# Editing a minibinder against DSS4

The target is the Saccharomyces cerevisiae protein DSS4: MSKATCSFEGCHSAVITINDDNIINLPEQVHSEFKLLENRTMRDATPSESNFLVVPDVWDFDNVGVSREIPSSILGDLSDKSDFVFEYGNSSWKIKKCLKYLICADCDKGPIGIICKVQDQTKNEERVLHLLSLRSLQIMGRN

The starting design is an 89-residue minibinder: SPKLSEEEAERVLEQLRALVGRWVERAAREGPDAKIDQRELRRILAILIRRGQREKKQESAEDMDIESKFMLNYQWKKLKRELEAAEAQ

Computed backbone of the complex, before any changes:
């Protein structure tokens, strides 16, 4: 099982144990649009997509907090971002709105993810999901 | 109330702090063999997990504040880390 930790020197607090079944891929623009933190210790080639972890239950987080404020430019309706779509739980979901940023609760660095409202594209059901950006974190894997 | 309010979250966290405090006092007097009450710990954790699951199903604008949920989880996880560190000694 892989673990994600805070990428900042002197912190490295545990953020979550990664459930590979909950890894999703989103366009690179999701990471840049929300101005999510880049893990500067990763020196590999620039990724063509942005990997996120879906965390449906707050209680699965270890050391994660939320920021109090999101810039108003980010809080807007995302309906015009037609490719902000991902597959999760045998459904296709569209990101409709960013509600909050996720941060490391121990050192307050971030943002490392978002809390967002998503809509099932077939059933039109809405729900709230927590998405961690794996590019924002230090990944400590197993083979 | 069927939902975990900020006041309910603080009460549950106080129960956890009290449990740890009693364990620390015993460990100071009895040495490294003192054990935390695992049954009480599991009961408190089950309450937190059960309330979290209900809130997911009934989540609305009137549910527990998102910030309060994350604060409760953070405080609980911090306490758990302290317990595990103390038991490893």
């Amino acid at each position: 099982m892989s673990k994600a930790t805070c990428s900042f020197e002197g912190c490295h607090s545990a953020v979550i144990t990664i459930n590979d079944d909950n890894i999703i891929n989103l366009p690179e623009q999701v990471h840049s649009e929300f101005k999510l933190l880049e893990n500067r210790t990763m020196r590999d080639a620039t990724p063509s997509e942005s990997n996120f972890l879906v965390v449906p239950d707050v209680w699965d987080f270890d050391n994660v907090g939320v920021s109090r404020e999101i810039p108003s430019s980010i809080l807007g309706d995302l309906s015009d971002k037609s490719d902000f779509v991902f597959e999760y739980g045998n459904s296709s979901w569209k990101i409709k709105k960013c509600l909050k940023y996720l941060i490391c609760a121990d050192c307050d660095k971030g943002p490392i993810g978002i809390i967002c409202k998503v809509q099932d594209q077939t059933k039109n059901e809405e729900r709230v999901l927590h998405l961690l950006s794996l590019r924002s974190l230090q990944i400590m894997g197993r083979n | 109330s069927p939902k975990l309010s900020e006041e309910e979250a603080e009460r549950v966290l106080e129960q956890l702090r009290a449990l740890v405090g009693r364990w620390v006092e015993r460990a100071a007097r009895e040495g490294p063999d003192a054990k935390i009450d695992q049954r009480e710990l599991r009961r408190i954790l089950a309450i937190l997990i059960r309330r979290g699951q209900r809130e997911k199903k009934q989540e609305s604008a009137e549910d527990m504040d998102i910030e309060s949920k994350f604060m409760l989880n953070y405080q609980w996880k911090k306490l758990k880390r302290e317990l595990e560190a103390a038991e490893a000694q």

The site on DSS4 includes a short helix carrying V58 and W59, a loop from F61 to N63, and a largely nonpolar strand surface formed by V64, G65, V66, L102, I115 and H130. The target's charged D57, D62, R68, K100 and D106 lie nearby. The starting binder meets this site with its fourth helix.

Every structure and effect described here comes from computational prediction, not from measurement.

## 1. L72->I

With L72->I, the modelled interface is essentially unchanged. The original leucine, in helix 4, rests against the target's W59. Isoleucine is similarly sized and just as nonpolar, which may explain the tie, although the variant's placement is too uncertain to tell.

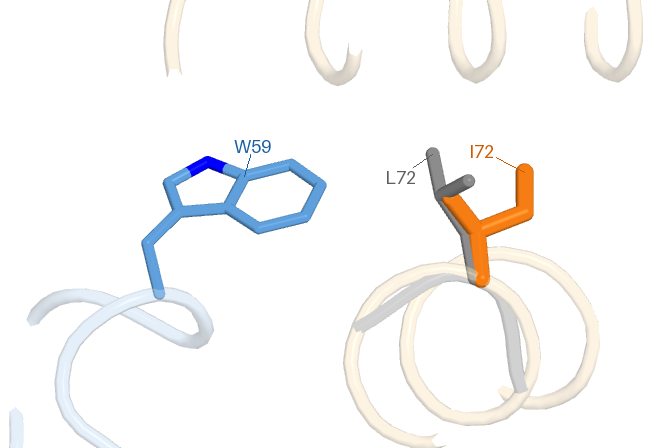
L72->I beside the target's W59, with the old side chain in gray, the new one in orange and the target in blue. Here and below, any dashes link polar atoms that lie close in one sampled model; a bond that most other predictions lack is treated as absent in the text.

## 2. F70->Q

F70->Q comes out behind in the prediction. This helix 4 phenylalanine nestles among the target's V58, F61, V64, G65, V66, L102, I115 and H130. The glutamine variant has no reliable placement, and a polar amide is probably a poor substitute for a ring in such greasy surroundings.

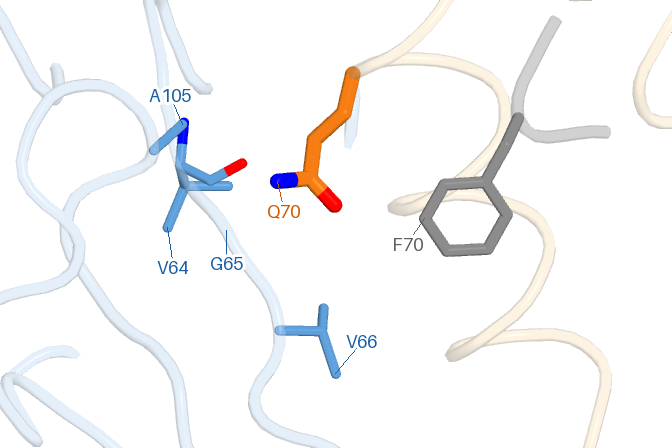
F70->Q with the target's V64, G65, V66 and A105, the old binder overlaid on the new pose.

## 3. L72->M + Y74->M

Together, L72->M + Y74->M are expected to hurt slightly. Beforehand, the binder's L72 touches the target's W59, while its Y74 lies against the target's N63 and A105 and hydrogen-bonds to D106. Methionine lacks the hydroxyl for that bond, but the new contacts are uncertain and neither edit can be singled out.

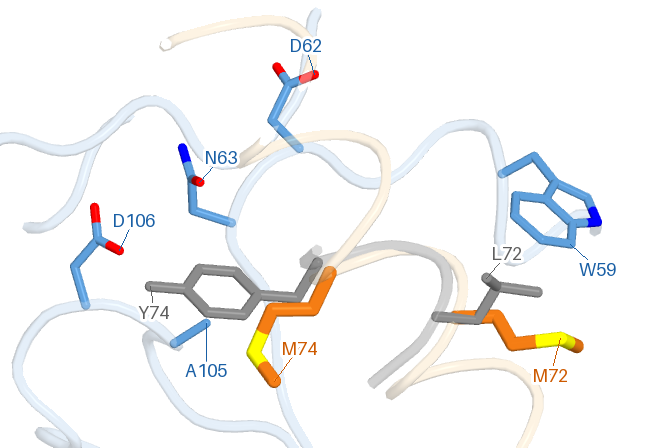
L72->M + Y74->M with the target's W59, D62, N63, A105 and D106.

## 4. F70->Y

The modelled interface deteriorates slightly with F70->Y. How this variant docks is unclear. Tyrosine keeps the ring that fills the target's nonpolar patch, plausibly making it less costly than glutamine, but adds a hydroxyl that may be awkward to bury.

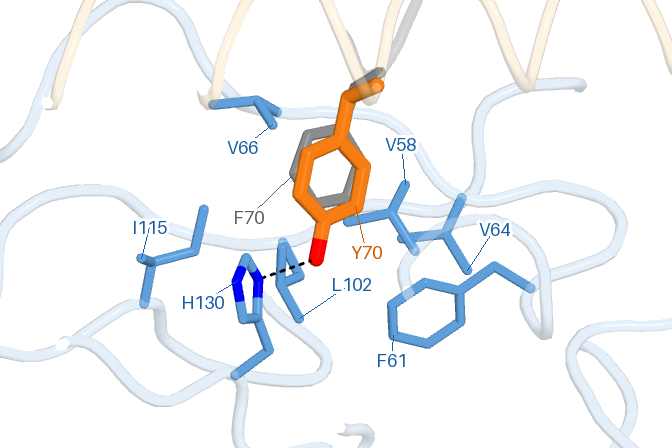
F70->Y among the target's V58, F61, V64, V66, L102, I115 and H130.

## 5. E10->R

E10->R finishes about level in the prediction, so the starting design remains the current lead. Neither side chain at this helix 1 position keeps a contact with DSS4. Elsewhere, the binder's R51 comes to rest on the target's W59, to no evident benefit.

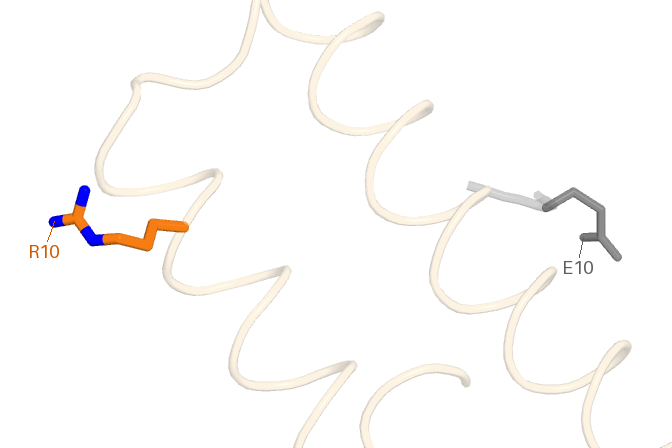
E10->R, with the old binder overlaid on the new pose and no target residue near enough to draw.

## 6. A9->L + K77->R

With A9->L + K77->R, the modelled interface improves greatly, and this variant becomes the current lead. Position 9, in helix 1, has no lasting target contact before or after. In helix 4, K77 hydrogen-bonds to the backbone of the target's W59 and F61 and forms a salt bridge with D62. Arginine keeps all of this and also presses against F61.

The binder's helix 3 now engages the target's W59 through R54, Q58 and A61, while binder L72 leaves W59 and N73 stops packing against the target's V58. Arginine's broad, flat head, rich in hydrogen-bond donors, may suit this stretch of backbone better, though this variant alone cannot separate the two edits.

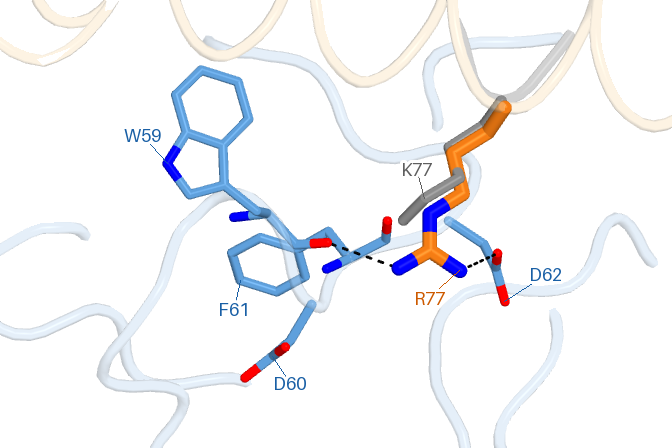
K77->R with the target's W59, D60, F61 and D62.

## 7. F70->K

F70->K falls far behind the current lead in the prediction. The ring's close fit gives way to a complex that cannot be modelled with confidence. Burying a charge among nonpolar target residues is costly, which is the likely reason.

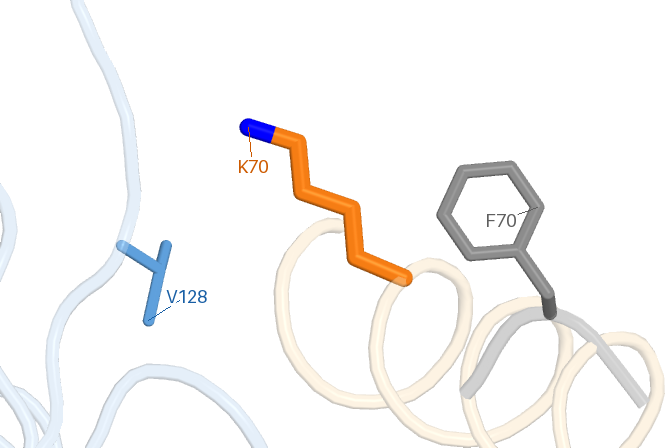
F70->K near the target's V128, the old binder overlaid on the new pose.

## 8. R11->E + R17->K

The pair R11->E + R17->K is expected to hurt badly. Both arginines belong to helix 1 and neither holds on to DSS4, yet the variant has no dependable docking. The contacts do not explain this result.

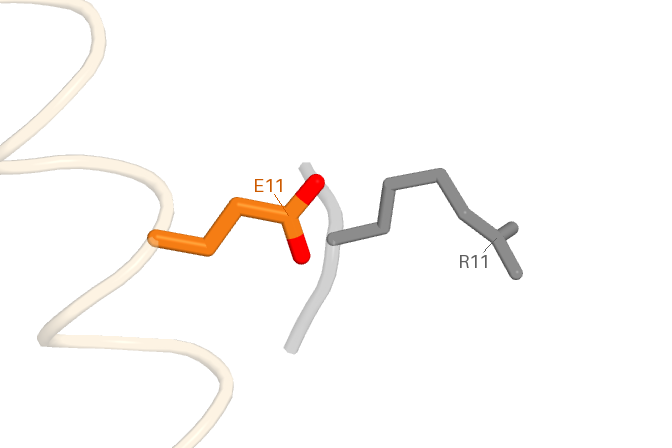
R11->E, with the old binder overlaid on the new pose and no target residue within drawing range.

## 9. R54->E

The modelled interface deteriorates with R54->E. From helix 3, the arginine hydrogen-bonds to the backbone of the target's W59. Glutamate cannot donate such a bond and loses touch with the target, which probably accounts for the setback. New packing by the binder's K57, L72 and N73 does not make up for it.

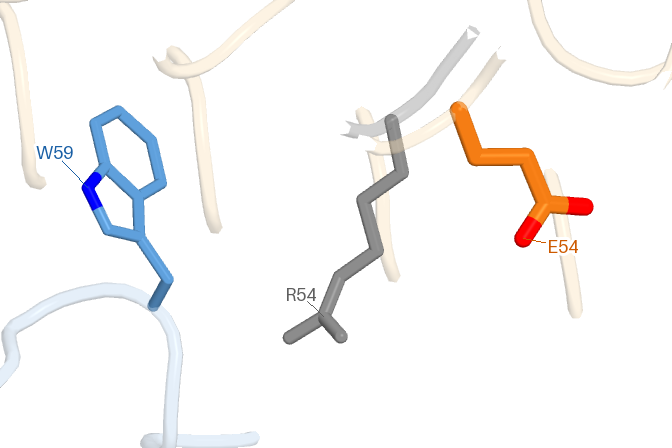
R54->E beside the target's W59.

## 10. E67->D

E67->D comes out ahead in the prediction and is carried into the current lead. The helix 4 glutamate both leans on the target's K100 and forms a salt bridge with it, whereas aspartate keeps only the salt bridge. A shorter, less flexible acid may hold that pairing more economically, though the contacts show no obvious gain.

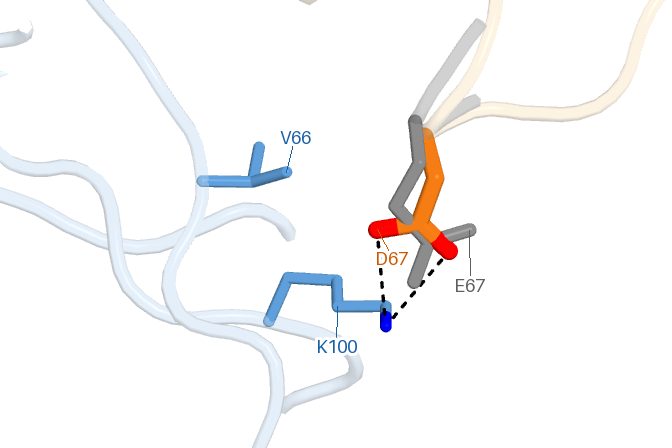
E67->D with the target's V66 and K100.

## 11. K57->M + N73->M

Under K57->M + N73->M, the modelled interface deteriorates sharply. In helix 3, M57 settles against the target's W59, which lysine only grazed. In helix 4, M73 lies against the target's V58, W59 and F61 but gives up asparagine's hydrogen bonds to the V58 and F61 backbone. Leaving those backbone groups unpaired is a plausible cause, although the edits come together and other contacts shift too.

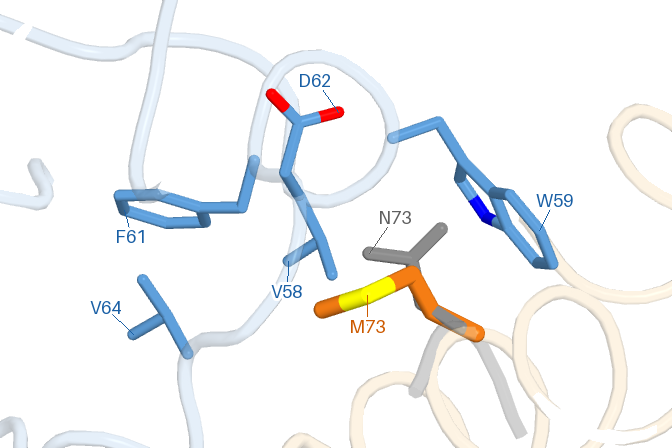
N73->M with the target's V58, W59, F61, D62 and V64.

## 12. D33->G + D67->E

D33->G + D67->E lands far behind in the prediction. In the current lead, the binder's loop residue D33 pairs with the target's R68, and D67 with the target's K100. The variant's own contacts are unresolved. Glycine removes a charge and may loosen the loop, while glutamate undoes the previous gain, so both could contribute.

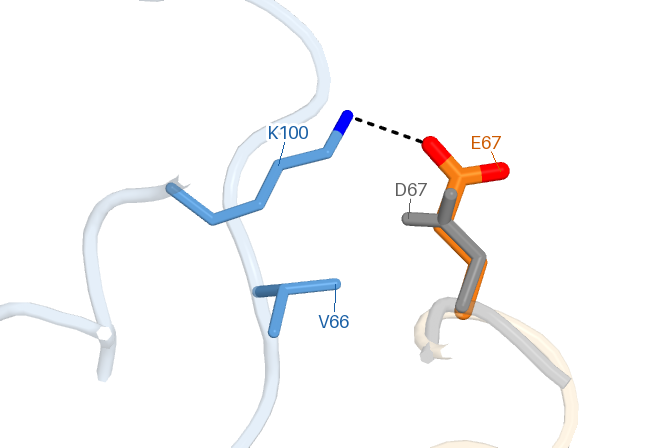
D67->E with the target's V66 and K100.

## 13. R77->K

On its own, R77->K is expected to hurt greatly. Arginine grips the target's W59 and F61 backbone and the D62 side chain; with lysine back, the binder is no longer placed convincingly. Since the binder's L9 is still present, this points to arginine as the main source of the gain in variant 6. Positive charge alone appears insufficient.

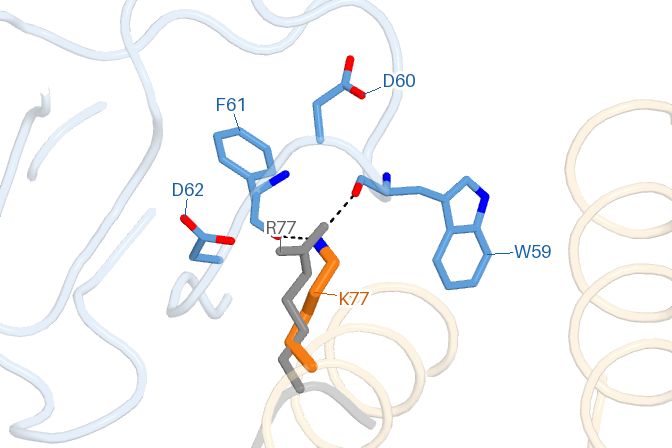
R77->K with the target's W59, D60, F61 and D62.

## 14. Y74->N

Y74->N puts the design behind in the prediction. Tyrosine covers the target's N63, A105 and D106 and hydrogen-bonds to D106. The smaller asparagine bonds to the backbone of the target's V64 instead, apparently a poor trade for the ring's reach and packing.

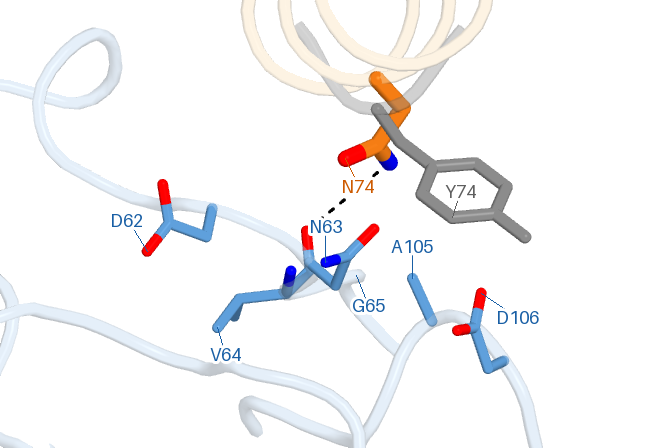
Y74->N with the target's D62, N63, V64, G65, A105 and D106.

## 15. K57->D

The modelled interface deteriorates severely with K57->D. Lysine only brushes the target's W59, so there is little contact to lose, yet the variant finds no clear position on DSS4. A short acid may be unwelcome near the tryptophan and the target's acidic D57 and D60, and aspartate could also weaken helix 3.

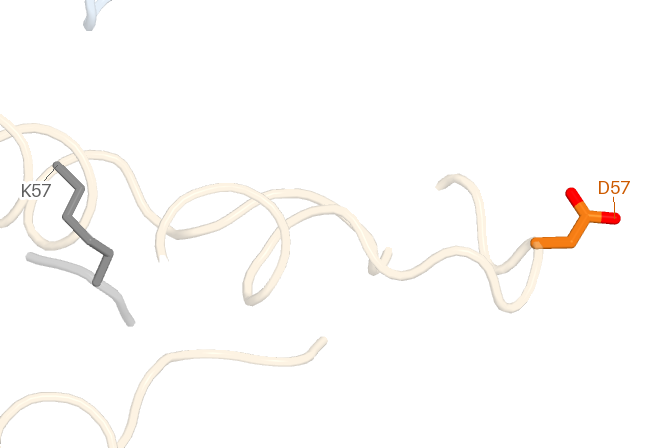
K57->D, with the old binder overlaid on the new pose and no target residue close enough to show.

## 16. K57->F

K57->F is expected to help, and it joins the current lead. Phenylalanine turns lysine's glancing touch on the target's W59 into real packing, and an aromatic ring seems a natural partner for tryptophan. Methionine also packs here in variant 11, where the accompanying N73->M may have masked any benefit.

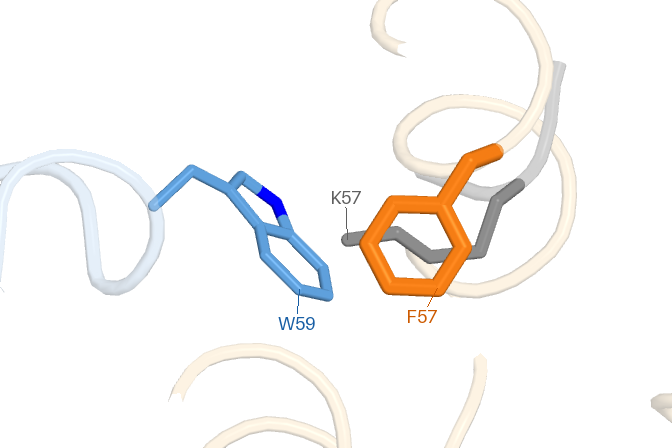
K57->F beside the target's W59.

## 17. E62->Y

E62->Y makes little difference in the prediction and is not kept. The helix 3 glutamate hydrogen-bonds to the target's W59 but sits near the like charge of the target's D57. Tyrosine makes no persistent contact, so losing the bond and relieving the repulsion may cancel out. Meanwhile, the salt bridge to the target's D62 passes from the binder's R77 to its R81.

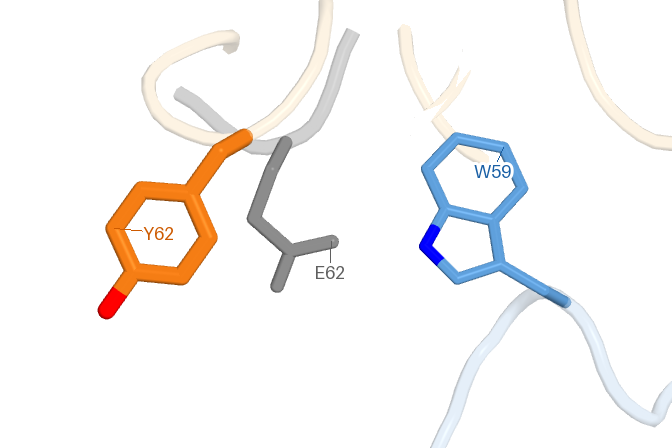
E62->Y beside the target's W59.

## What DSS4 wants from a binder

The best design is variant 16, which carries A9->L + K57->F + E67->D + K77->R and has a confidently predicted interface far ahead of the starting one: SPKLSEEELERVLEQLRALVGRWVERAAREGPDAKIDQRELRRILAILIRRGQREKFQESAEDMDIDSKFMLNYQWRKLKRELEAAEAQ

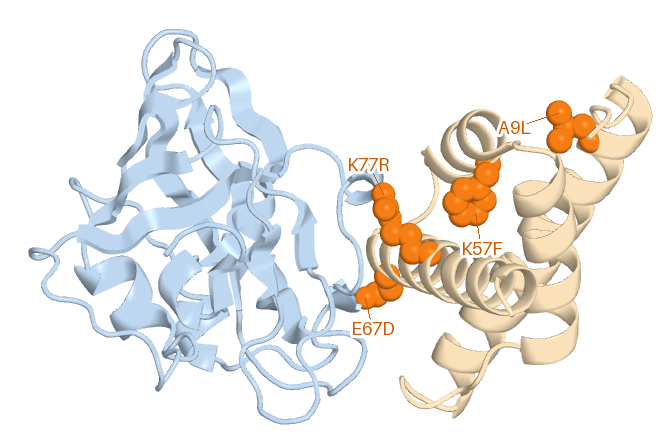
The final complex, with DSS4 in pale blue, the binder in pale orange and the side chains that differ from the start as orange spheres.

The predictions favor a helix 4 that combines a nonpolar anchor with well-placed polar groups. Binder position 70 does best as phenylalanine, with tyrosine slightly behind, glutamine plainly behind and lysine far behind. Position 77 calls for arginine over lysine against the target's W59 and F61 backbone. Tyrosine suits position 74, reaching the target's D106, and aspartate beats glutamate at position 67, opposite the target's K100. The binder's backbone-binding N73 also looks worth keeping, though it is only changed as part of a pair.

In helix 3, the predictions favor surrounding the target's W59, with an aromatic ring at binder position 57 and a hydrogen-bonding arginine at 54. They argue against acids at either of those positions, and against polar or charged replacements for the binder's F70.